The target was a dinitrogenase iron-molybdenum cofactor biosynthesis domain-containing protein from Eubacteriales, possibly represented here by a single domain.

Target sequence: MKKKTGFIFMGPYDPKVHHATFDTKVFTGNICTACNLEEAKEVACRMMADGVGMIELCGAFGAEGAQEIIKATEGKVAVGYVVHDREQDPLFEEFFKKKKPQND

The binder was a nanobody, numbered sequentially, with this starting sequence: QVQLQESGGGLVQAGGSLRLSCAGSGRDLDNYATAWFRQAPGKEREFVSSISVVFNMIVYRDSVKGRFTIARDNAANAVYLQMNSLKPEDTAVYYCAARVPYSRDYYWGQGTQVTVSS

Predicted complex (target, then binder):
């Protein structure tokens, strides 16, 4: 039986539109999206029901968001989440900084 | 880097309420995930609640759901923890913590003592 994996991006996405599946002989990879934690739980539960055994979470989740996904999947799915080295904090802070009002 | 200062702790009888405040300086908390942790004597620090402006993520520890509410006040550069229906088990030093989005590591405040008497 093929291994099925998942990745959940958090962001301003529509999960019915923004997704992708990669099939290989030995692995199926599923990239899904969610715009909030409750939607991410629904996505993770759907992945589990489809036989996904391992889910990777983008960095928006953190340890606390990952725990919510683990609970939603009843501890039956391996769950990891992305982190970055502290030295990258200034770049992440700048990337997520709210834009000033435009003035030309 | 962000600096955090907690306030609002104290002694309260069981069933009572307290509001903790976490004031930020040096950086605007509206770009940070901000969380409350607590540590009782002889126990490990444990997660209580978090709020992030990124993607509207609010998380609560199960034992405080329905009793505690986390909220952000961007004008005051502050995050609050409203604690209702307090129990003796809630007695701890409460720490405010903030992290850059997607970061593993928090910057920590000094903590404020909450004591709930029977």
């Amino acid at each position: 039986m093929k291994k099925k994996t998942g990745f959940i991006f958090m962001g301003p996405y529509d999960p019915k539109v923004h997704h992708a599946t990669f099939d290989t002989k030995v692995f199926t990879g599923n990239i899904c999206t969610a715009c909030n934690l409750e939607e991410a739980k629904e996505v993770a539960c759907r992945m589990m029901a489809d036989g996904v055994g391992m889910i990777e979470l983008c960095g928006a989740f953190g340890a606390e968001g990952a725990q919510e996904i683990i609970k939603a999947t009843e501890g039956k799915v391996a769950v990891g989440y992305v982190v970055h080295d502290r030295e990258q904090d200034p770049l992440f802070e700048e990337f997520f900084k709210k834009k000033k009002p435009q003035n030309d | 880097q962000v600096q955090l200062q907690e306030s609002g702790g104290g002694l309260v009888q069981a069933g009572g309420s307290l509001r903790l405040s976490c004031a930020g300086s040096g950086r605007d908390l509206d770009n940070y995930a901000t969380a409350w942790f607590r540590q009782a004597p002889g126990k490990e620090r444990e997660f209580v609640s978090s709020i992030s402006v990124v993607f509207n993520m609010i998380v609560y520890r199960d034992s405080v759901k329905g009793r505690f509410t986390i909220a952000r006040d961007n004008a005051a550069n502050a995050v609050y923890l409203q604690m209702n229906s307090l129990k003796p088990e809630d007695t701890a030093v409460y720490y405010c913590a903030a992290r850059v989005p997607y970061s593993r590591d928090y910057y920590w405040g000094q903590g404020t003592q909450v004591t709930v008497s029977s």

The target's site combined a nonpolar patch (Met10 on a strand, Gly59 and Ala60 in a loop, and helical Phe92 and Phe96) with charged helical residues, including Glu64, Arg86, Asp89 and Glu93. All structures and binding effects described here were computed, not measured. Each mutant was compared with the template, the best design at that point, which was retained unless stated otherwise.

## Tyr102 to Leu

Substituting the binder's Tyr102 to Leu, in CDR3, was predicted to be harmful. The tyrosine had rested against the target's Cys58, Gly59, Ala60, Phe92 and Phe96, with a backbone hydrogen bond to His84. The mutant could not be placed reliably, suggesting that hydrophobicity alone was insufficient here.

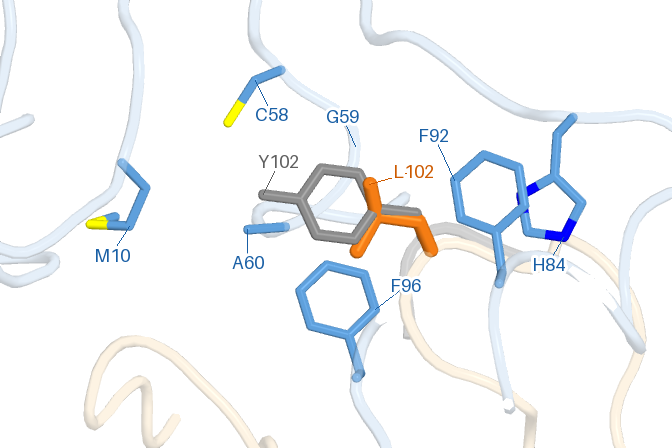
Tyr102 to Leu near the target's Ala60, Phe92 and Phe96, with the old side chain gray, the new one orange and target residues blue. Dashes in these pictures mark polar contacts in a single prediction; some don't hold up in repeat predictions, and the text doesn't count them.

## Tyr32 to Lys

In CDR1, Tyr32 to Lys was predicted to be harmless, but no improvement. Lysine replaced packing and a hydrogen bond to the target's Glu93 with a salt bridge. The binder's Arg27 lost its own bridge to that glutamate, perhaps cancelling the gains.

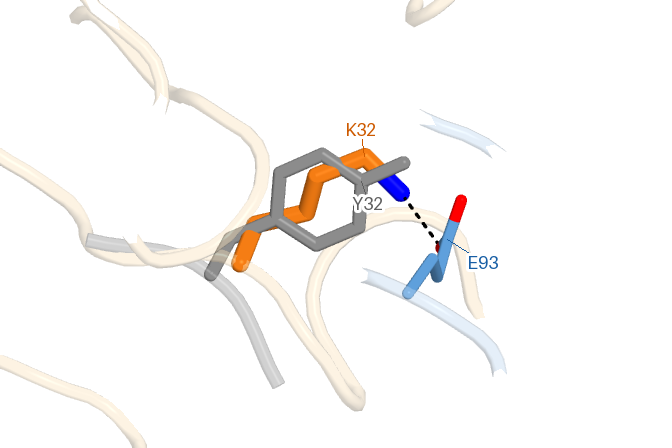
Tyr32 to Lys beside the target's Glu93.

## Val100 to Arg, Tyr106 to Thr, Tyr107 to Glu

This CDR3 mutant scored below the template. Val100 had contacted the target's Asp89, Phe92 and Glu93, Tyr106 had hydrogen-bonded to Glu64, and Tyr107 had only grazed the surface. No dependable complex emerged, and no single substitution could be blamed.

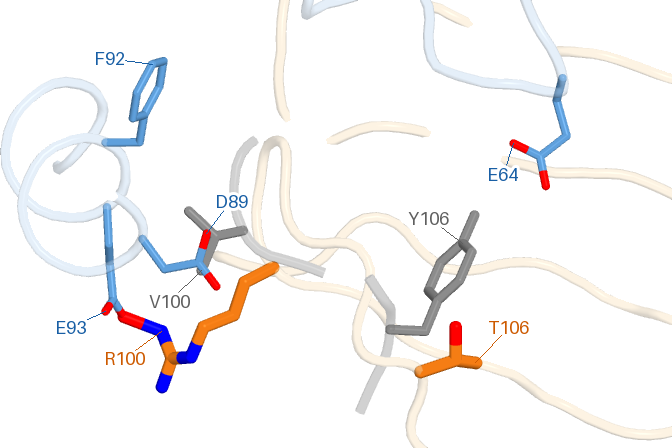
Val100 to Arg and Tyr106 to Thr near the target's Glu64, Asp89, Phe92 and Glu93.

## Tyr102 to Val

Tyr102 to Val was expected to reduce affinity greatly. The binding mode became uncertain, plausibly because a short, branched side chain could not span the target's surface from Gly59 to Phe96 as the ring had.

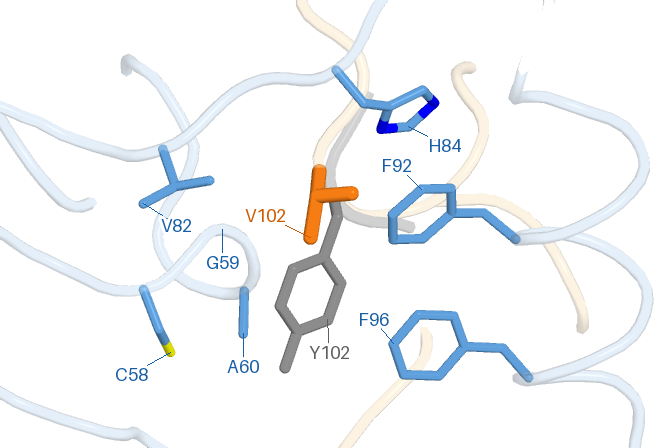
Tyr102 to Val near the target's Gly59, Ala60, Phe92 and Phe96.

## Arg99, Val100 and Asp105 to Tyr

Three tyrosines in CDR3 scored far below the template. Arg99 had made only glancing contact, whereas Val100 lay against the target's Phe92 and Asp105 formed a salt bridge with its Arg86. Crowding was possible, but the model was too uncertain to show a cause.

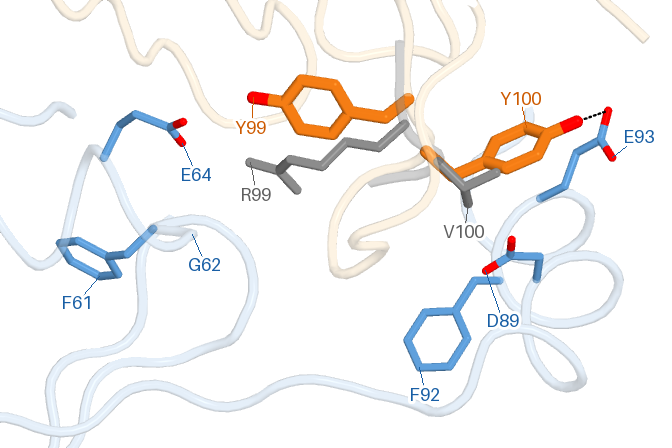
Arg99 to Tyr and Val100 to Tyr near the target's Glu64, Asp89, Phe92 and Glu93.

## Phe55 to Leu, Tyr102 to Trp, Ser103 to Leu

Together these substitutions were predicted to diminish binding sharply, and yielded no credible arrangement. They altered both the CDR2 ring lying on the target's Met10, Gly11 and Ala60 and the CDR3 ring beside Phe92, and removed the serine hydroxyl available to the target's Asp89.

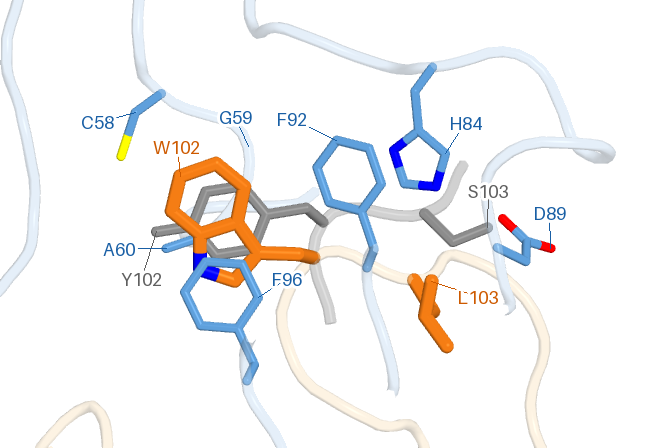
Tyr102 to Trp and Ser103 to Leu near the target's Asp89, Phe92 and Phe96.

## Asp105 to Tyr

Alone, Asp105 to Tyr was predicted to boost binding, and it entered the template. The salt bridge with the target's Arg86 disappeared while packing remained. An aromatic face can lie along an arginine, and this may have been worth more than an exposed charge pair.

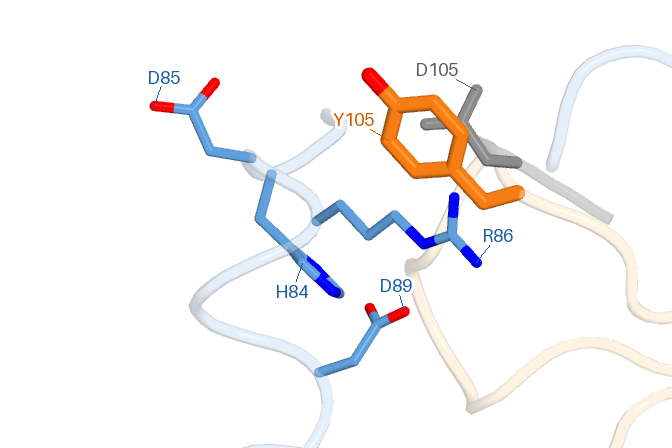
Asp105 to Tyr beside the target's Arg86 and Asp89.

## Tyr105 to Phe

Tyr105 to Phe scored level with the template, so tyrosine stayed. Phenylalanine also leaned on the target's Arg86, implying that the ring mattered more than the hydroxyl.

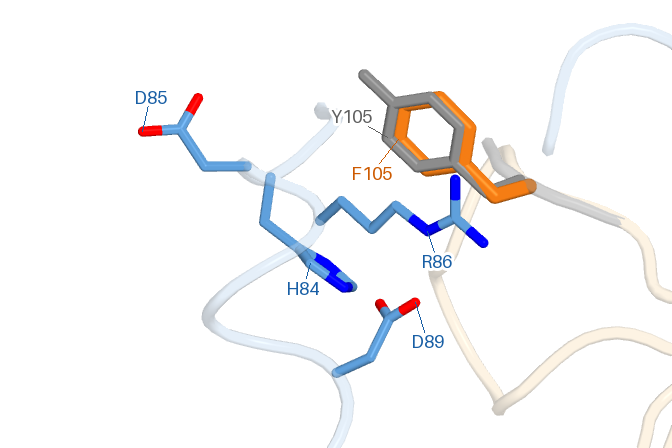
Tyr105 to Phe beside the target's Arg86 and Asp89.

## Val100 to Tyr

Val100 to Tyr was expected to reduce affinity. Tyrosine gained a hydrogen bond to the target's Glu93 but lost contact with Phe92. The binder's Tyr32 also lost its hydrogen bond to Glu93, and its Val54 left the target's Phe96, suggesting that the bulk disturbed neighbouring contacts.

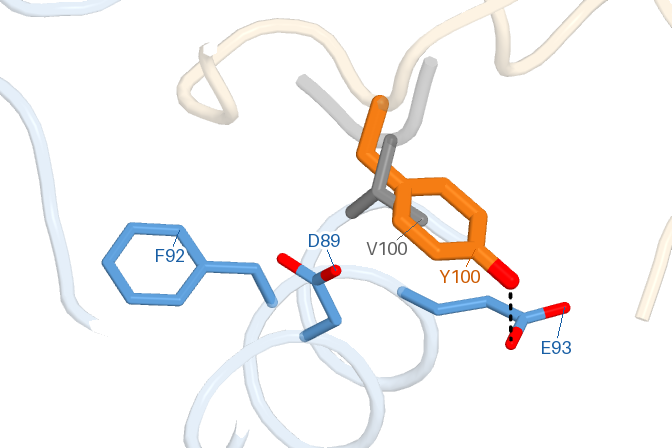
Val100 to Tyr near the target's Asp89, Phe92 and Glu93.

## Phe55 to Trp

In CDR2, Phe55 to Trp was predicted to be helpful and was carried forward. In this template, phenylalanine had touched the target's Met10, Ala60 and Phe96, whereas tryptophan covered Met10, Gly11 and Pro12. The broader indole probably suited the flat surface that glycine and proline can offer.

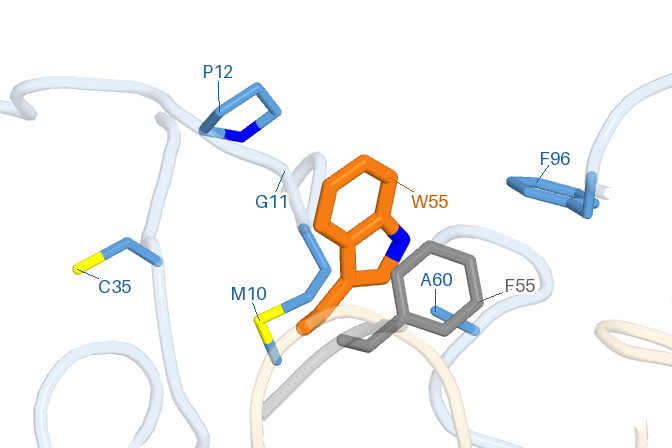
Phe55 to Trp near the target's Met10, Gly11, Pro12 and Phe96.

## Met57 to Asn, Arg99 to Lys, Val100 to Ala

This mutant scored above the template and replaced it. In CDR2, methionine's contacts with the target's Met10, Ala60 and Phe61 gave way to asparagine packing against Asn36 and Leu37 and hydrogen-bonding to the Leu37 backbone. In CDR3, Lys99 scarcely reached the target, Ala100 kept only the contact with Asp89, and Pro101 gained one with Glu93. The new hydrogen bond may have helped, but the contributions could not be separated.

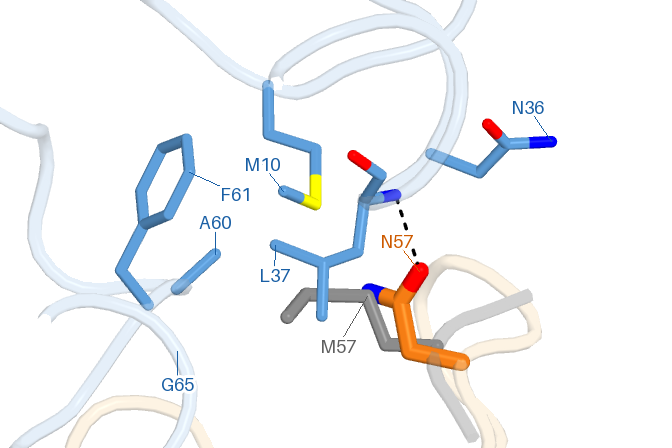
Met57 to Asn near the target's Met10, Asn36 and Leu37.

## Asn57 to Trp, Arg104 to Tyr, Tyr106 to Asp

The combination was predicted to be very harmful. Trp57 spread over nonpolar target residues but lost the bond to the Leu37 backbone, while Tyr104 added the target's Arg86 to an existing Val83 contact. Asp106 exchanged the hydrogen bond to the target's Glu64 for a salt bridge with Arg86, close to the like-charged Asp89. The binder's Tyr105 no longer lay on Arg86, so the new contacts may have displaced better ones.

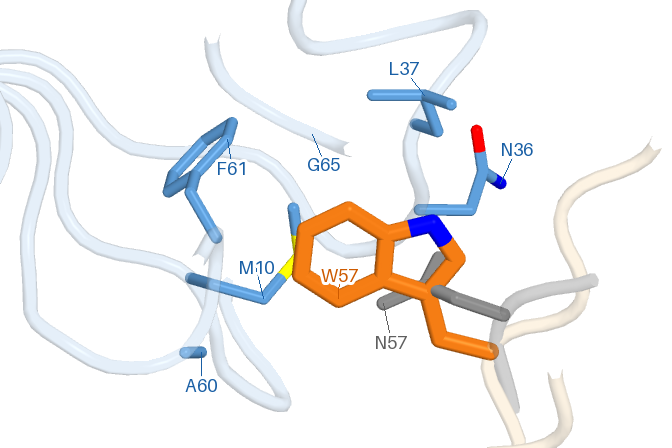
Asn57 to Trp near the target's Met10, Leu37, Ala60 and Phe61.

## Ser103 to Arg

Ser103 to Arg scored far below the template. Serine had hydrogen-bonded to the target's Asp89, and although arginine offered a complementary charge, no trustworthy complex resulted. This CDR3 position may have lacked room for a long side chain.

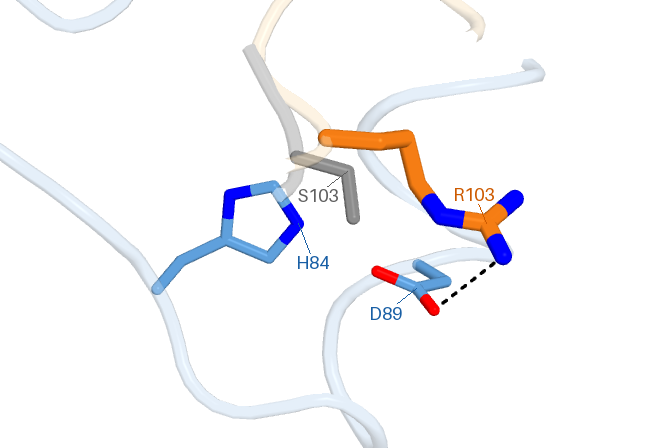
Ser103 to Arg near the target's His84 and Asp89.

## Trp55 to Tyr

Trp55 to Tyr was predicted to diminish binding markedly. Tyrosine retained the target's Gly11 and Pro12 but lost Met10, which the binder's Asn57 now touched. The smaller ring apparently could not cover all three residues.

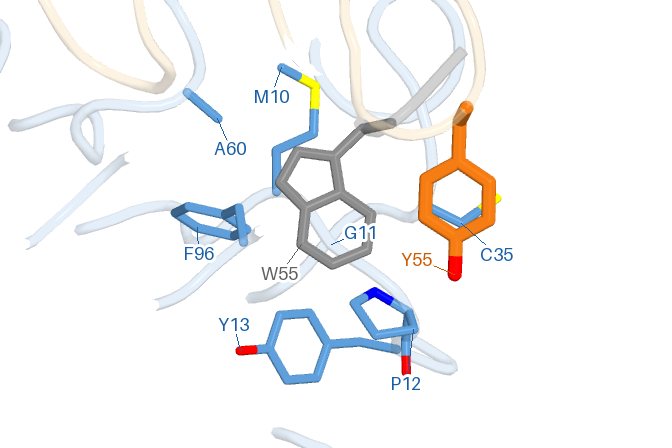
Trp55 to Tyr near the target's Met10, Gly11 and Pro12.

## Trp55 to Phe, Asn57 to Met, Tyr105 to Asp

Restoring these three starting residues was expected to reduce affinity substantially. Phe55 left the target's Gly11 and Pro12, Met57 lacked the bond to the Leu37 backbone, and Asp105 regained its salt bridge with Arg86. The result agreed with the earlier single substitutions at binder positions 55 and 105.

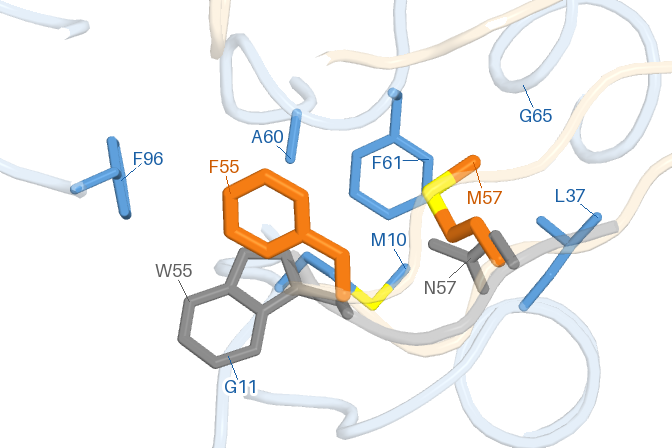
Trp55 to Phe and Asn57 to Met near the target's Met10, Leu37, Ala60 and Phe96.

## Tyr102 to Trp

By itself, Tyr102 to Trp was predicted to be strongly harmful. Tryptophan still met the target's Gly59, Ala60, Phe92 and Phe96, but the backbone hydrogen bond to His84 vanished. The larger ring may have shifted the loop out of register.

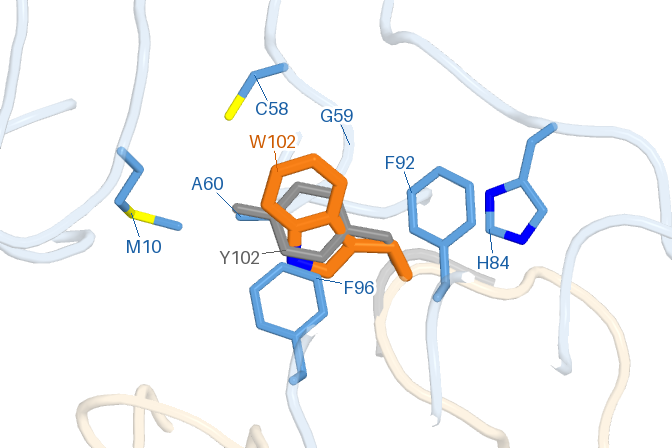
Tyr102 to Trp near the target's Ala60, His84, Phe92 and Phe96.

## Asn57 to Arg

With Asn57 to Arg, the design scored below the template. Arginine hydrogen-bonded to the backbone of the target's Phe61, abandoning Asn36 and Leu37, and the binder's Ala100 lost contact with Asp89. The shorter amide seemed better matched to this edge of the site.

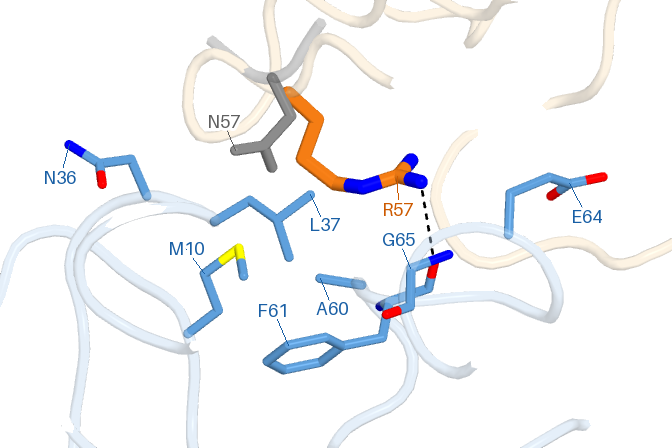
Asn57 to Arg near the target's Asn36, Leu37 and Phe61.

## Tyr32 to His, Tyr102 to Glu, Tyr106 to Val

These substitutions were predicted to diminish binding severely. His32 only brushed the target's Glu93, Glu102 lost Phe92 and the bond to His84, and Val106 no longer held Glu64. Placing a carboxylate against the nonpolar patch was probably costly, although it was not tested alone.

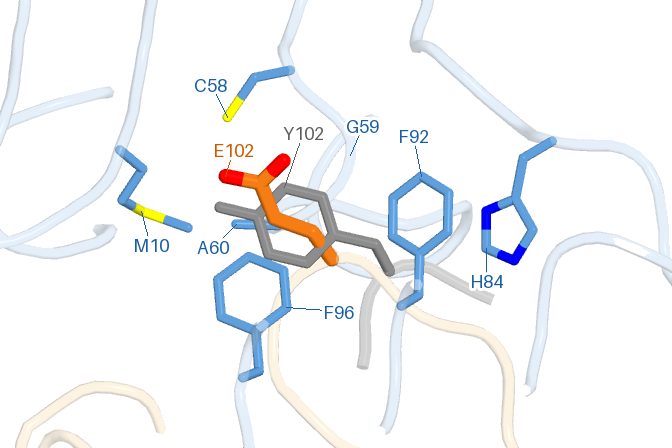
Tyr102 to Glu near the target's Ala60, His84, Phe92 and Phe96.

## The final design and the target's preferences

The best design carried Trp55, Asn57, Lys99, Ala100 and Tyr105. It scored far above the starting nanobody, with a confidently modelled interface.

Final sequence: QVQLQESGGGLVQAGGSLRLSCAGSGRDLDNYATAWFRQAPGKEREFVSSISVVWNNIVYRDSVKGRFTIARDNAANAVYLQMNSLKPEDTAVYYCAAKAPYSRYYYWGQGTQVTVSS

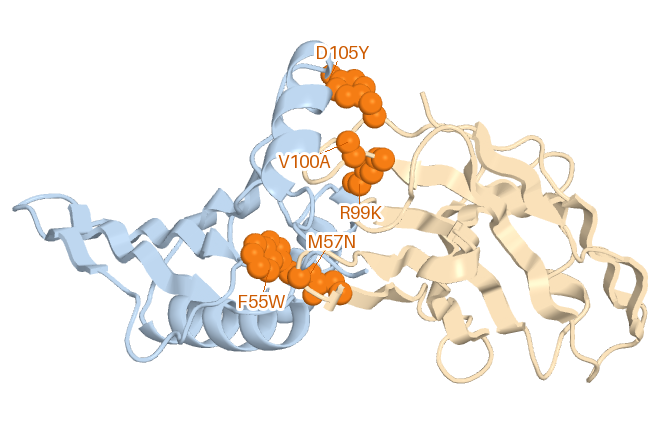
The final complex, with the target pale blue, the binder pale orange and side chains differing from the start as orange spheres.

The predictions favoured three aromatic anchors on the binder: tyrosine at 102 against the target's Gly59, Ala60, Phe92 and Phe96, tryptophan at 55 across Met10, Gly11 and Pro12, and tyrosine or phenylalanine at 105 along Arg86. Around them, they favoured compact binder residues: asparagine at 57 for the target's Leu37 backbone, serine at 103 for Asp89, and alanine or valine at 100. The binder's Tyr32 and Tyr106 supplied hydrogen bonds to the target's Glu93 and Glu64, although lysine served equally at 32 and position 106 was never varied alone.

The predictions disfavoured every tested replacement of the binder's Tyr102, smaller rings at 55, bulk at 100 or 103, and arginine at 57. Close fit generally appeared to matter more than additional salt bridges.